Side-chain replacements in a nanobody directed at the periplasmic mercury ion-binding protein

The surface covered by the nanobody consists mainly of a helix and the loop leading into it, on the periplasmic mercury ion-binding protein of Pseudomonadota. All structures described here, and all gains, losses and ties in binding, are computed rather than measured.

Target sequence: MKKLFAALALAAVAPAWAAMQTVTLSVPGMTCETCPITVKHALSKVDGVSKTEVSFEKRQAVVTFDDAKTSVQKLIKATEDAGYPSSVKH

Starting nanobody: QWQLVESGGGLVQAGGSLRLSCTASGFTFSTYLFGWYRQTAGNEREWVAFIDGDDITVYADSVKGRFTISRDNAKNTVYLQMNSLKPEDTAVYYCAAYEYNPRRGRPELRYWGQGTPVTVSS

Computed backbone of the complex, before any changes:
């Protein structure tokens, strides 16, 4: 049981190293004209973020990041801390 | 004493380019959030682009990839470079300055310019 999980875990990890990832965050609280720049500022200051595109009309942010430096959970926390709770848009 | 003065508007054919300028006087330029708005006849002003004191920029979806906002702090000037213009970009363009107020949780509008008309002919 433990040996099989260890072998499967190693195989699952191999493809994800040090790649730029892109995530789309839904930001429903972005309801004011200056809300987009506040959201973009918060995301752009996260170490490992290389690009942030914010859409007021779609209430979303598309973030390109280095997954060795940060994570989707840290991006969501950054917008939440700025007053804009967010979630991954599928 | 406090002024925002727009310039650079005019008539241009679709596909053309214009560069708008907004020169500020009477306040500390580098600490303000600046924006460009536009207004078509019979409609409310709509935002087009913002730039903050750290040169972070945002754009309305309708202008992304065609318009670029920038600033020159030495000249107290904000620019809007408008490329690939379309007839639907026809509007009066206004510069706006916001006071960045962290106690209120958002920037507050302080100043408008007089507007500069842009006409894009088909």
């Amino acid at each position: 049981m433990k040996k099989l999980f260890a072998a499967l875990a190693l195989a699952a990890v191999a493809p994800a190293w040090a790649a730029m990832q892109t995530v789309t965050l839904s930001v429903p609280g972005m309801t004011c004209e200056t809300c987009p720049i506040t959201v973009k500022h918060a995301l752009s200051k996260v170490d490992g973020v290389s690009k942030t595109e914010v859409s007021f009309e779609k209430r979303q942010a598309v973030v390109t990041f280095d997954d060795a430096k940060t994570s989707v959970q840290k991006l969501i926390k950054a917008t939440e801390d700025a007053g804009y709770p967010s979630s991954v848009k599928h | 004493q406090w002024q925002l003065v727009e310039s650079g508007g005019g008539l241009v054919q679709a596909g053309g380019s214009l560069r708008l300028s907004c020169t500020a006087s009477g306040f500390t330029f580098s600490t303000y959030l600046f924006g460009w708005y536009r207004q078509t006849a019979g409609n409310e002003r709509e935002w087009v682009a913002f730039i903050d004191g750290d040169d972070i920029t945002v754009y309305a979806d309708s202008v992304k990839g065609r318009f670029t906002i920038s600033r020159d702090n030495a000249k107290n000037t904000v620019y809007l470079q408008m490329n690939s213009l379309k007839p639907e970009d026809t509007a009066v363009y206004y510069c706006a300055a916001y006071e960045y107020n962290p106690r209120r949780g958002r920037p507050e509008l302080r100043y408008w310019g007089q507007g500069t008309p842009v006409t894009v002919s088909s």

Numbering is sequential along each chain and follows no antibody scheme. The target presents Glu33 in the loop, then Thr34, Pro36, Ile37, Lys40, His41 and Lys45 along the helix. Each trial alters the best nanobody so far, called the incumbent, and its replacements are carried forward only if predicted binding improves.

In trial 1, with Leu33 to Tyr in CDR1 and Asp52 to Trp in CDR2, predicted binding weakens. Both original residues rest on target Ile37, and Asp52 also hydrogen-bonds to target His41. The variant cannot be placed reliably, so crowding by the larger rings is only a possible explanation.

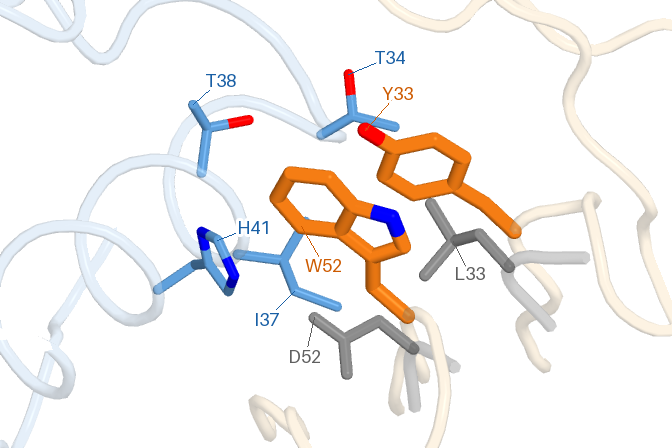
Leu33 to Tyr and Asp52 to Trp, with old side chains in gray, new ones in orange, and target Thr34, Ile37, Thr38 and His41 in blue. These views use one predicted model apiece and draw its polar contacts as dashes; the text follows the consensus of the predictions, so the two can differ.

Applied to the incumbent in trial 2, Val58 to Asp in CDR2 and Tyr98 to Phe in CDR3 are together computed to be binding-neutral. Val58 touches target Pro36, Ile37 and Lys40, whereas Asp58 touches only the lysine. Either ring at position 98 meets target Thr34. Changes elsewhere may offset each other: binder Gly105 gains a backbone hydrogen bond to target Thr38, while binder Lys64 loses its bond to the backbone of target Val54.

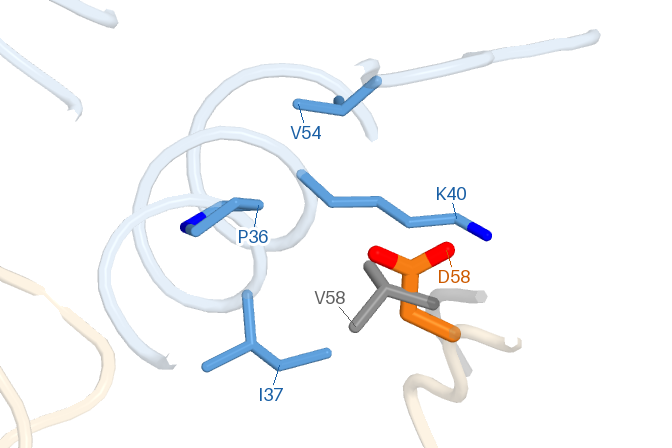
Val58 to Asp beside target Pro36, Ile37, Lys40 and Val54.

By the model's reckoning, the trial 3 variant, with Leu33 to Ser and Ile51 to Leu, is a far weaker binder than the incumbent. No dependable structure emerges. Leu33 lies against target Ile37, which Ile51 in CDR2 only grazes, so the small, polar serine may remove useful hydrophobic contact.

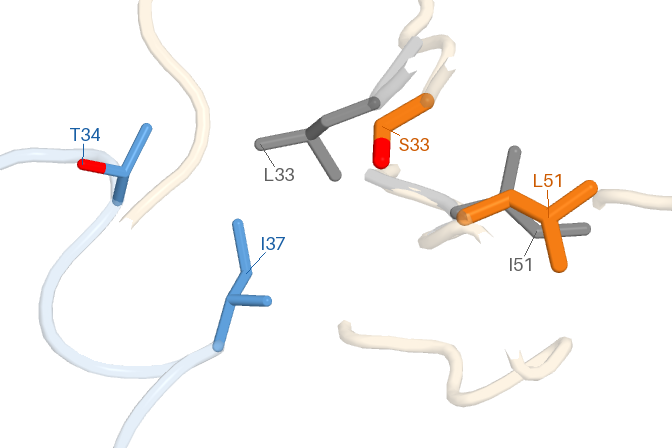
Leu33 to Ser and Ile51 to Leu near target Thr34 and Ile37.

With Ile56 to Val in trial 4, predicted binding holds steady. The shorter CDR2 side chain preserves contact with target Lys40 and His41 and also meets target Ile37, suggesting that either branched hydrophobic residue suits this site. Ile56 stays.

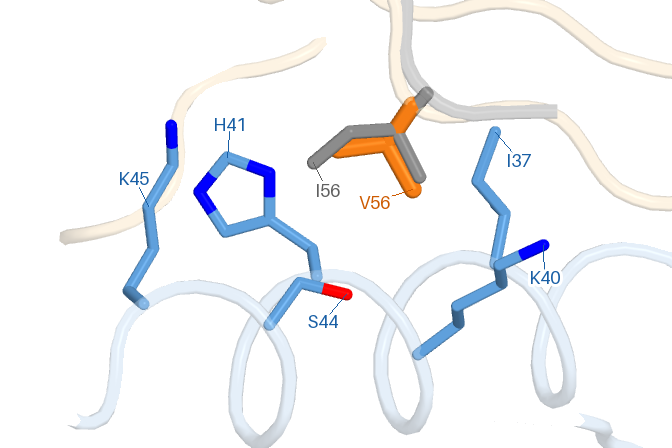
Ile56 to Val with target Ile37, Lys40 and His41.

In trial 5, Ile56 to Asp and Val58 to Phe are predicted to disfavor binding. Between them, the original side chains cover target Pro36, Ile37, Lys40 and His41. Adding charge at one position and bulk at the other may spoil that fit, but the variant's placement is too uncertain to tell.

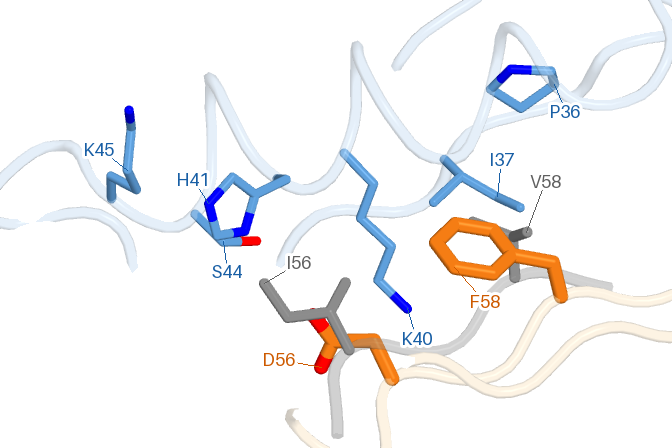
Ile56 to Asp and Val58 to Phe against target Pro36, Ile37, Lys40 and His41.

The trial 6 variant, carrying Gly105 to Pro and Pro107 to Tyr in CDR3, is modelled as a stronger binder and becomes the incumbent. Position 105 has no persistent target contact before or after. Tyr107 meets target Thr34, as the proline does, and binder Leu33 now reaches that threonine too. The tyrosine may offer a broader packing surface and Pro105 may stiffen the loop, but their effects are not separated.

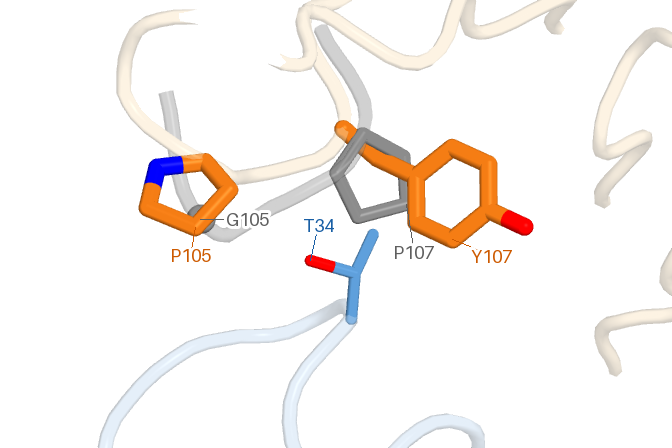
Gly105 to Pro and Pro107 to Tyr with target Thr34.

With Phe50 to His and Asp52 to Leu in trial 7, predicted binding weakens sharply. In CDR2, Phe50 lies against target Glu33 and Thr34; His50 instead hydrogen-bonds to that glutamate's backbone and touches target Thr34 and Ile37. Leu52 reaches target Ile37 and His41 but cannot supply the aspartate's hydrogen bond. Binder Leu33 also parts from target Thr34, and binder Asp54 from target His41. The original arrangement of polar and nonpolar groups appears to match the helix better.

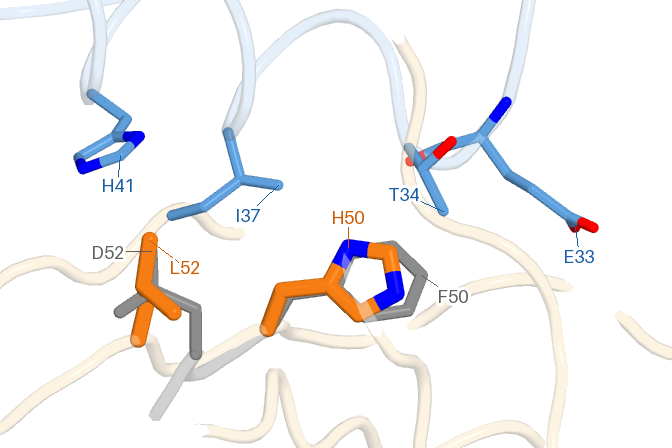
Phe50 to His and Asp52 to Leu beside target Glu33, Thr34, Ile37 and His41.

Applied in trial 8, Leu33 to Phe and Tyr107 to Pro strongly disfavor computed binding. Although larger, Phe33 maintains none of the leucine's contact with target Thr34 and Ile37, which suggests that shape matters as well as hydrophobicity. Pro107 still touches target Thr34, but it undoes part of trial 6 and may share the cost.

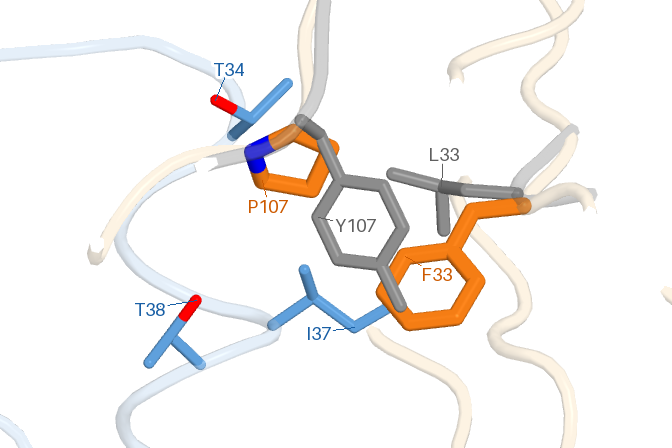
Leu33 to Phe and Tyr107 to Pro near target Thr34, Ile37 and Thr38.

By the model's estimate, the Asp52 to Gln variant of trial 9 is a weaker binder than the incumbent. Glutamine remains against target Ile37 but loses the hydrogen bond to target His41, and binder Asp54 loses contact with that histidine as well. This isolated replacement suggests that the short carboxylate is positioned to engage the imidazole ring in a way that a longer, neutral amide is not.

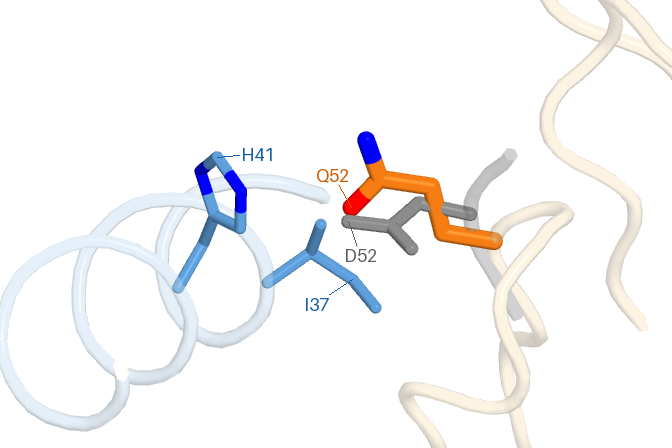
Asp52 to Gln with target Ile37 and His41.

With Asp52 to Gln and Tyr107 to His together in trial 10, predicted binding declines. The same contacts with target His41 disappear, while His107 takes the tyrosine's place on target Thr34. The smaller ring evidently does not compensate for the glutamine.

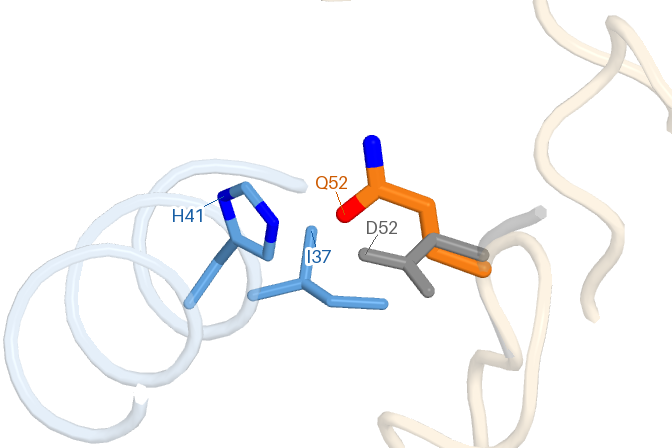
Asp52 to Gln beside target Ile37 and His41.

In trial 11, Val58 to Ala and Tyr59 to Phe are expected to disfavor binding. Alanine retains target Ile37 but gives up target Pro36 and Lys40, and neither residue at neighboring position 59 contacts the target consistently. Reduced coverage of the helix is a plausible cause, although an indirect effect of Phe59 cannot be excluded.

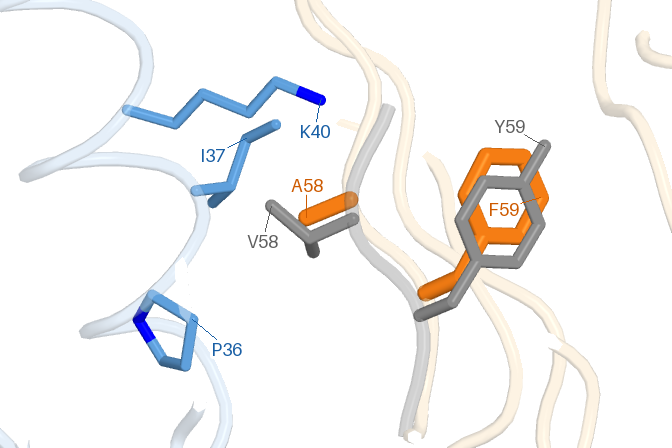
Val58 to Ala and Tyr59 to Phe with target Pro36, Ile37 and Lys40.

The trial 12 variant, with Asp52 to Met and Tyr107 to His, is modelled as a weaker binder than the incumbent. His107 keeps the contact with target Thr34. Methionine lies against target Ile37 and His41 without the aspartate's hydrogen bond, and binder Asp54 again loses the histidine. As with leucine, nonpolar contact seems a poor substitute for that bond.

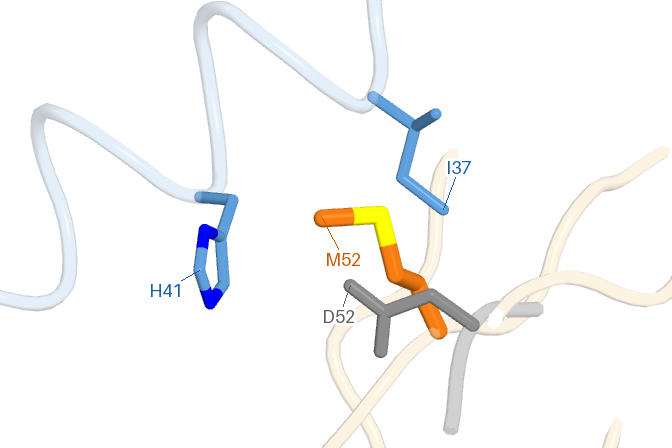
Asp52 to Met near target Ile37 and His41.

With Val58 to Asp alone in trial 13, predicted binding improves, and the replacement is kept. The aspartate gives up the valine's contacts with target Pro36 and Ile37 but forms a salt bridge with target Lys40, a charge pairing that may explain the gain. Hydrogen bonds also appear from binder Tyr98 to target Glu33 and from the backbone of binder Pro105 to target Tyr84. The tie in trial 2 could reflect either its Phe98, which lacks a hydroxyl, or its earlier residues at positions 105 and 107.

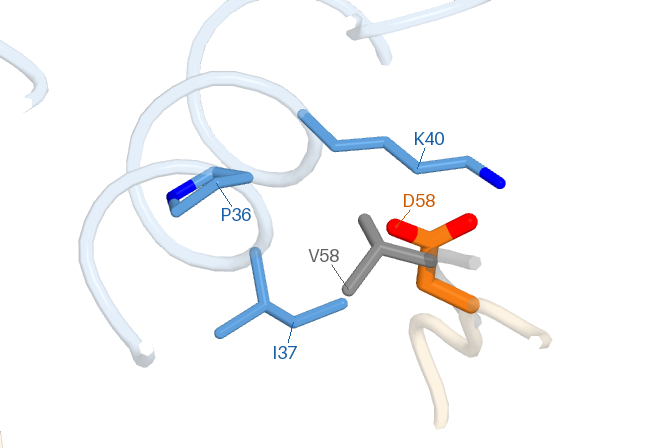
Val58 to Asp with target Pro36, Ile37 and Lys40.

Applied to this incumbent in trial 14, Leu33 to Phe and Asp58 to Ile heavily disfavor predicted binding. Phe33 again loses the leucine's hold on target Thr34 and Ile37. Ile58 exchanges the salt bridge for nonpolar contact with target Pro36, Ile37 and Val54, which apparently does not cover the combined losses.

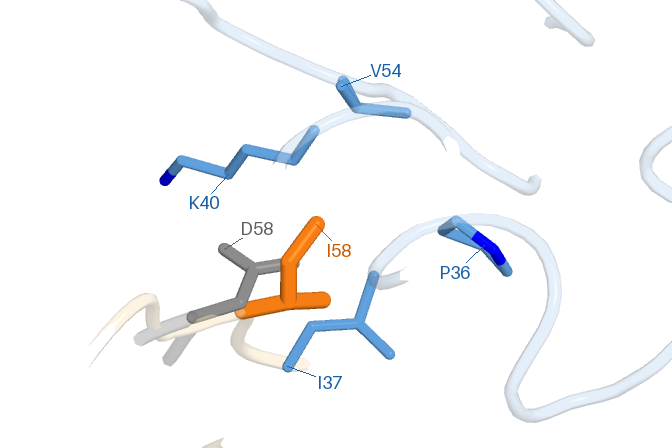
Asp58 to Ile beside target Pro36, Ile37, Lys40 and Val54.

The model rates the trial 15 variant, Asp52 to Arg with Arg106 to Phe, a much weaker binder. In the incumbent, Asp52 hydrogen-bonds to target His41 and Arg106 in CDR3 touches target Cys32. The new contacts cannot be assigned with confidence, although a long, positive side chain at position 52 would plausibly fit poorly against this lysine-bearing helix.

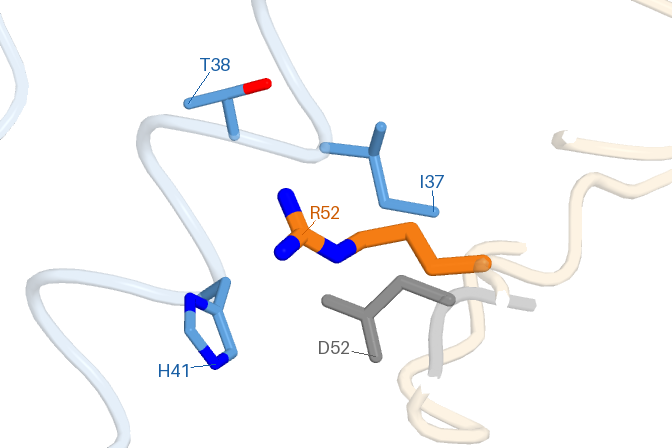
Asp52 to Arg near target Ile37, Thr38 and His41.

With Thr57 to Glu and Tyr107 to Pro in trial 16, computed binding falls steeply. Position 57 in CDR2 bonds to target Lys40 through its backbone, and glutamate preserves this. Pro107 still touches target Thr34 but loses the backbone hydrogen bond to it, and binder Tyr98 loses its bond to target Glu33. Proline's constrained backbone, which lacks an amide hydrogen, may be responsible, though Glu57 could contribute.

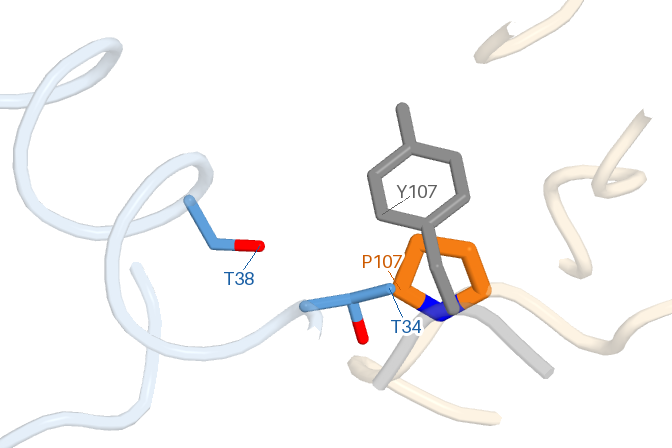
Tyr107 to Pro with target Thr34 and Thr38.

In trial 17, Thr57 to Leu and Arg106 to Gln are predicted to disfavor binding. Their respective contacts with target Lys40 and Cys32 persist and so do not explain the result. The cost may be indirect, since binder Tyr98, Pro105 and Tyr107 all lose hydrogen bonds to the target.

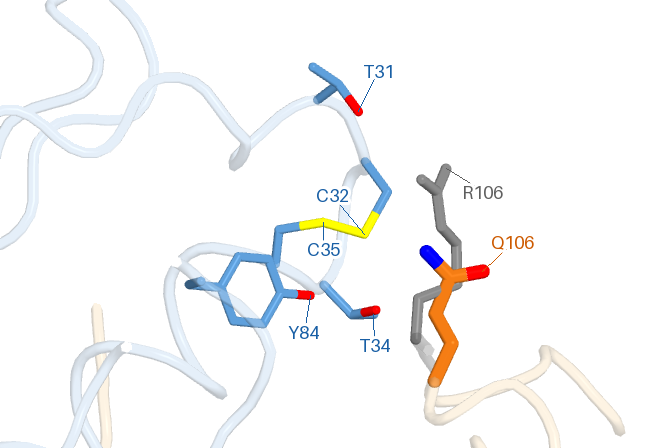
Arg106 to Gln among target Cys32, Thr34, Cys35 and Tyr84.

By the model's reckoning, the trial 18 variant, with Phe34 to Met and Pro105 to Lys, is a stronger binder, and both replacements are kept. Binder position 34 in CDR1 has no lasting target contact in either form. Lys105 trades the proline's backbone bond to target Tyr84 for a hydrogen bond to the backbone of target Asp81 and contact with target Gly83, while binder Arg106 now engages Tyr84. Lysine's long, positive side chain suits the exposed carbonyls at a helix end. These gains may outweigh the hydrogen bonds lost by binder Tyr98 and Tyr107, although Met34 could also help indirectly.

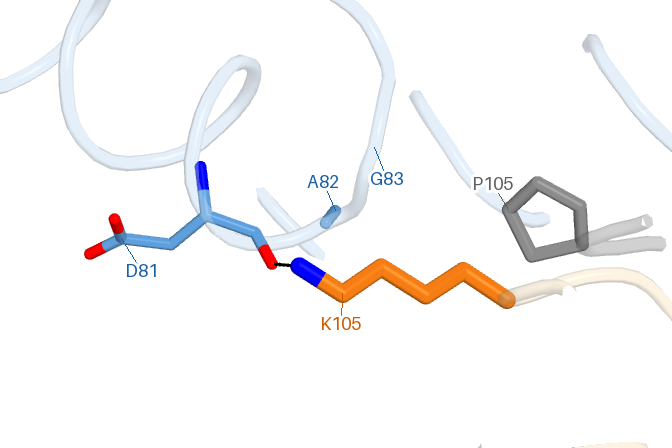
Pro105 to Lys beside target Asp81, Ala82 and Gly83.

The best design overall is the trial 18 variant: QWQLVESGGGLVQAGGSLRLSCTASGFTFSTYLMGWYRQTAGNEREWVAFIDGDDITDYADSVKGRFTISRDNAKNTVYLQMNSLKPEDTAVYYCAAYEYNPRRKRYELRYWGQGTPVTVSS

It differs from the start by Phe34 to Met, Val58 to Asp, Gly105 to Lys and Pro107 to Tyr, and is predicted to bind far better, with a confidently modelled interface. In this structure Asp58 rests on target Ile37 without the salt bridge of trial 13, so that pairing may not be a fixed feature.

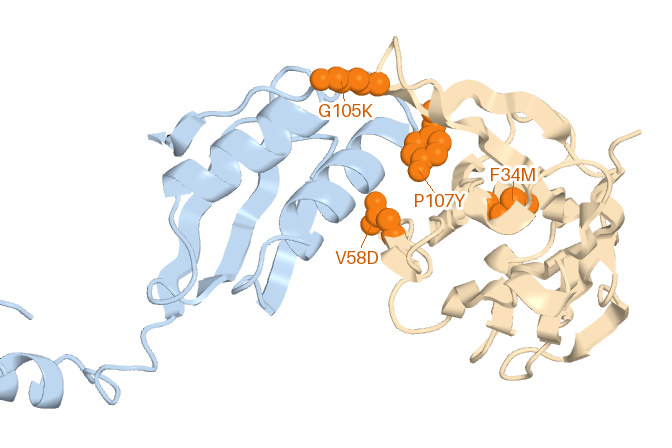
The whole final complex, with the target in pale blue, the binder in pale orange and side chains that differ from the start as orange spheres.

For this target, the predictions favor a binder that covers target Thr34 and Ile37 with hydrophobic and aromatic side chains, here Leu33, Phe50, Tyr98 and Tyr107, and places Ile or Val at position 56 against target Lys40 and His41. They favor an acidic CDR2, with Asp52 bonding to target His41, Asp54 pairing with target Lys45, and Asp at position 58. At the margins, framework Tyr37 bonds to target Glu33, the backbone of binder Thr57 holds target Lys40, and the long, basic Lys105 and Arg106 reach target Asp81, Gly83 and Tyr84. The clearest thing to avoid is replacing Asp52. On the less direct evidence of paired replacements, the predictions also disfavor aromatic residues or serine at binder position 33, histidine at 50, alanine or bulky nonpolar residues at 58, and proline at 107.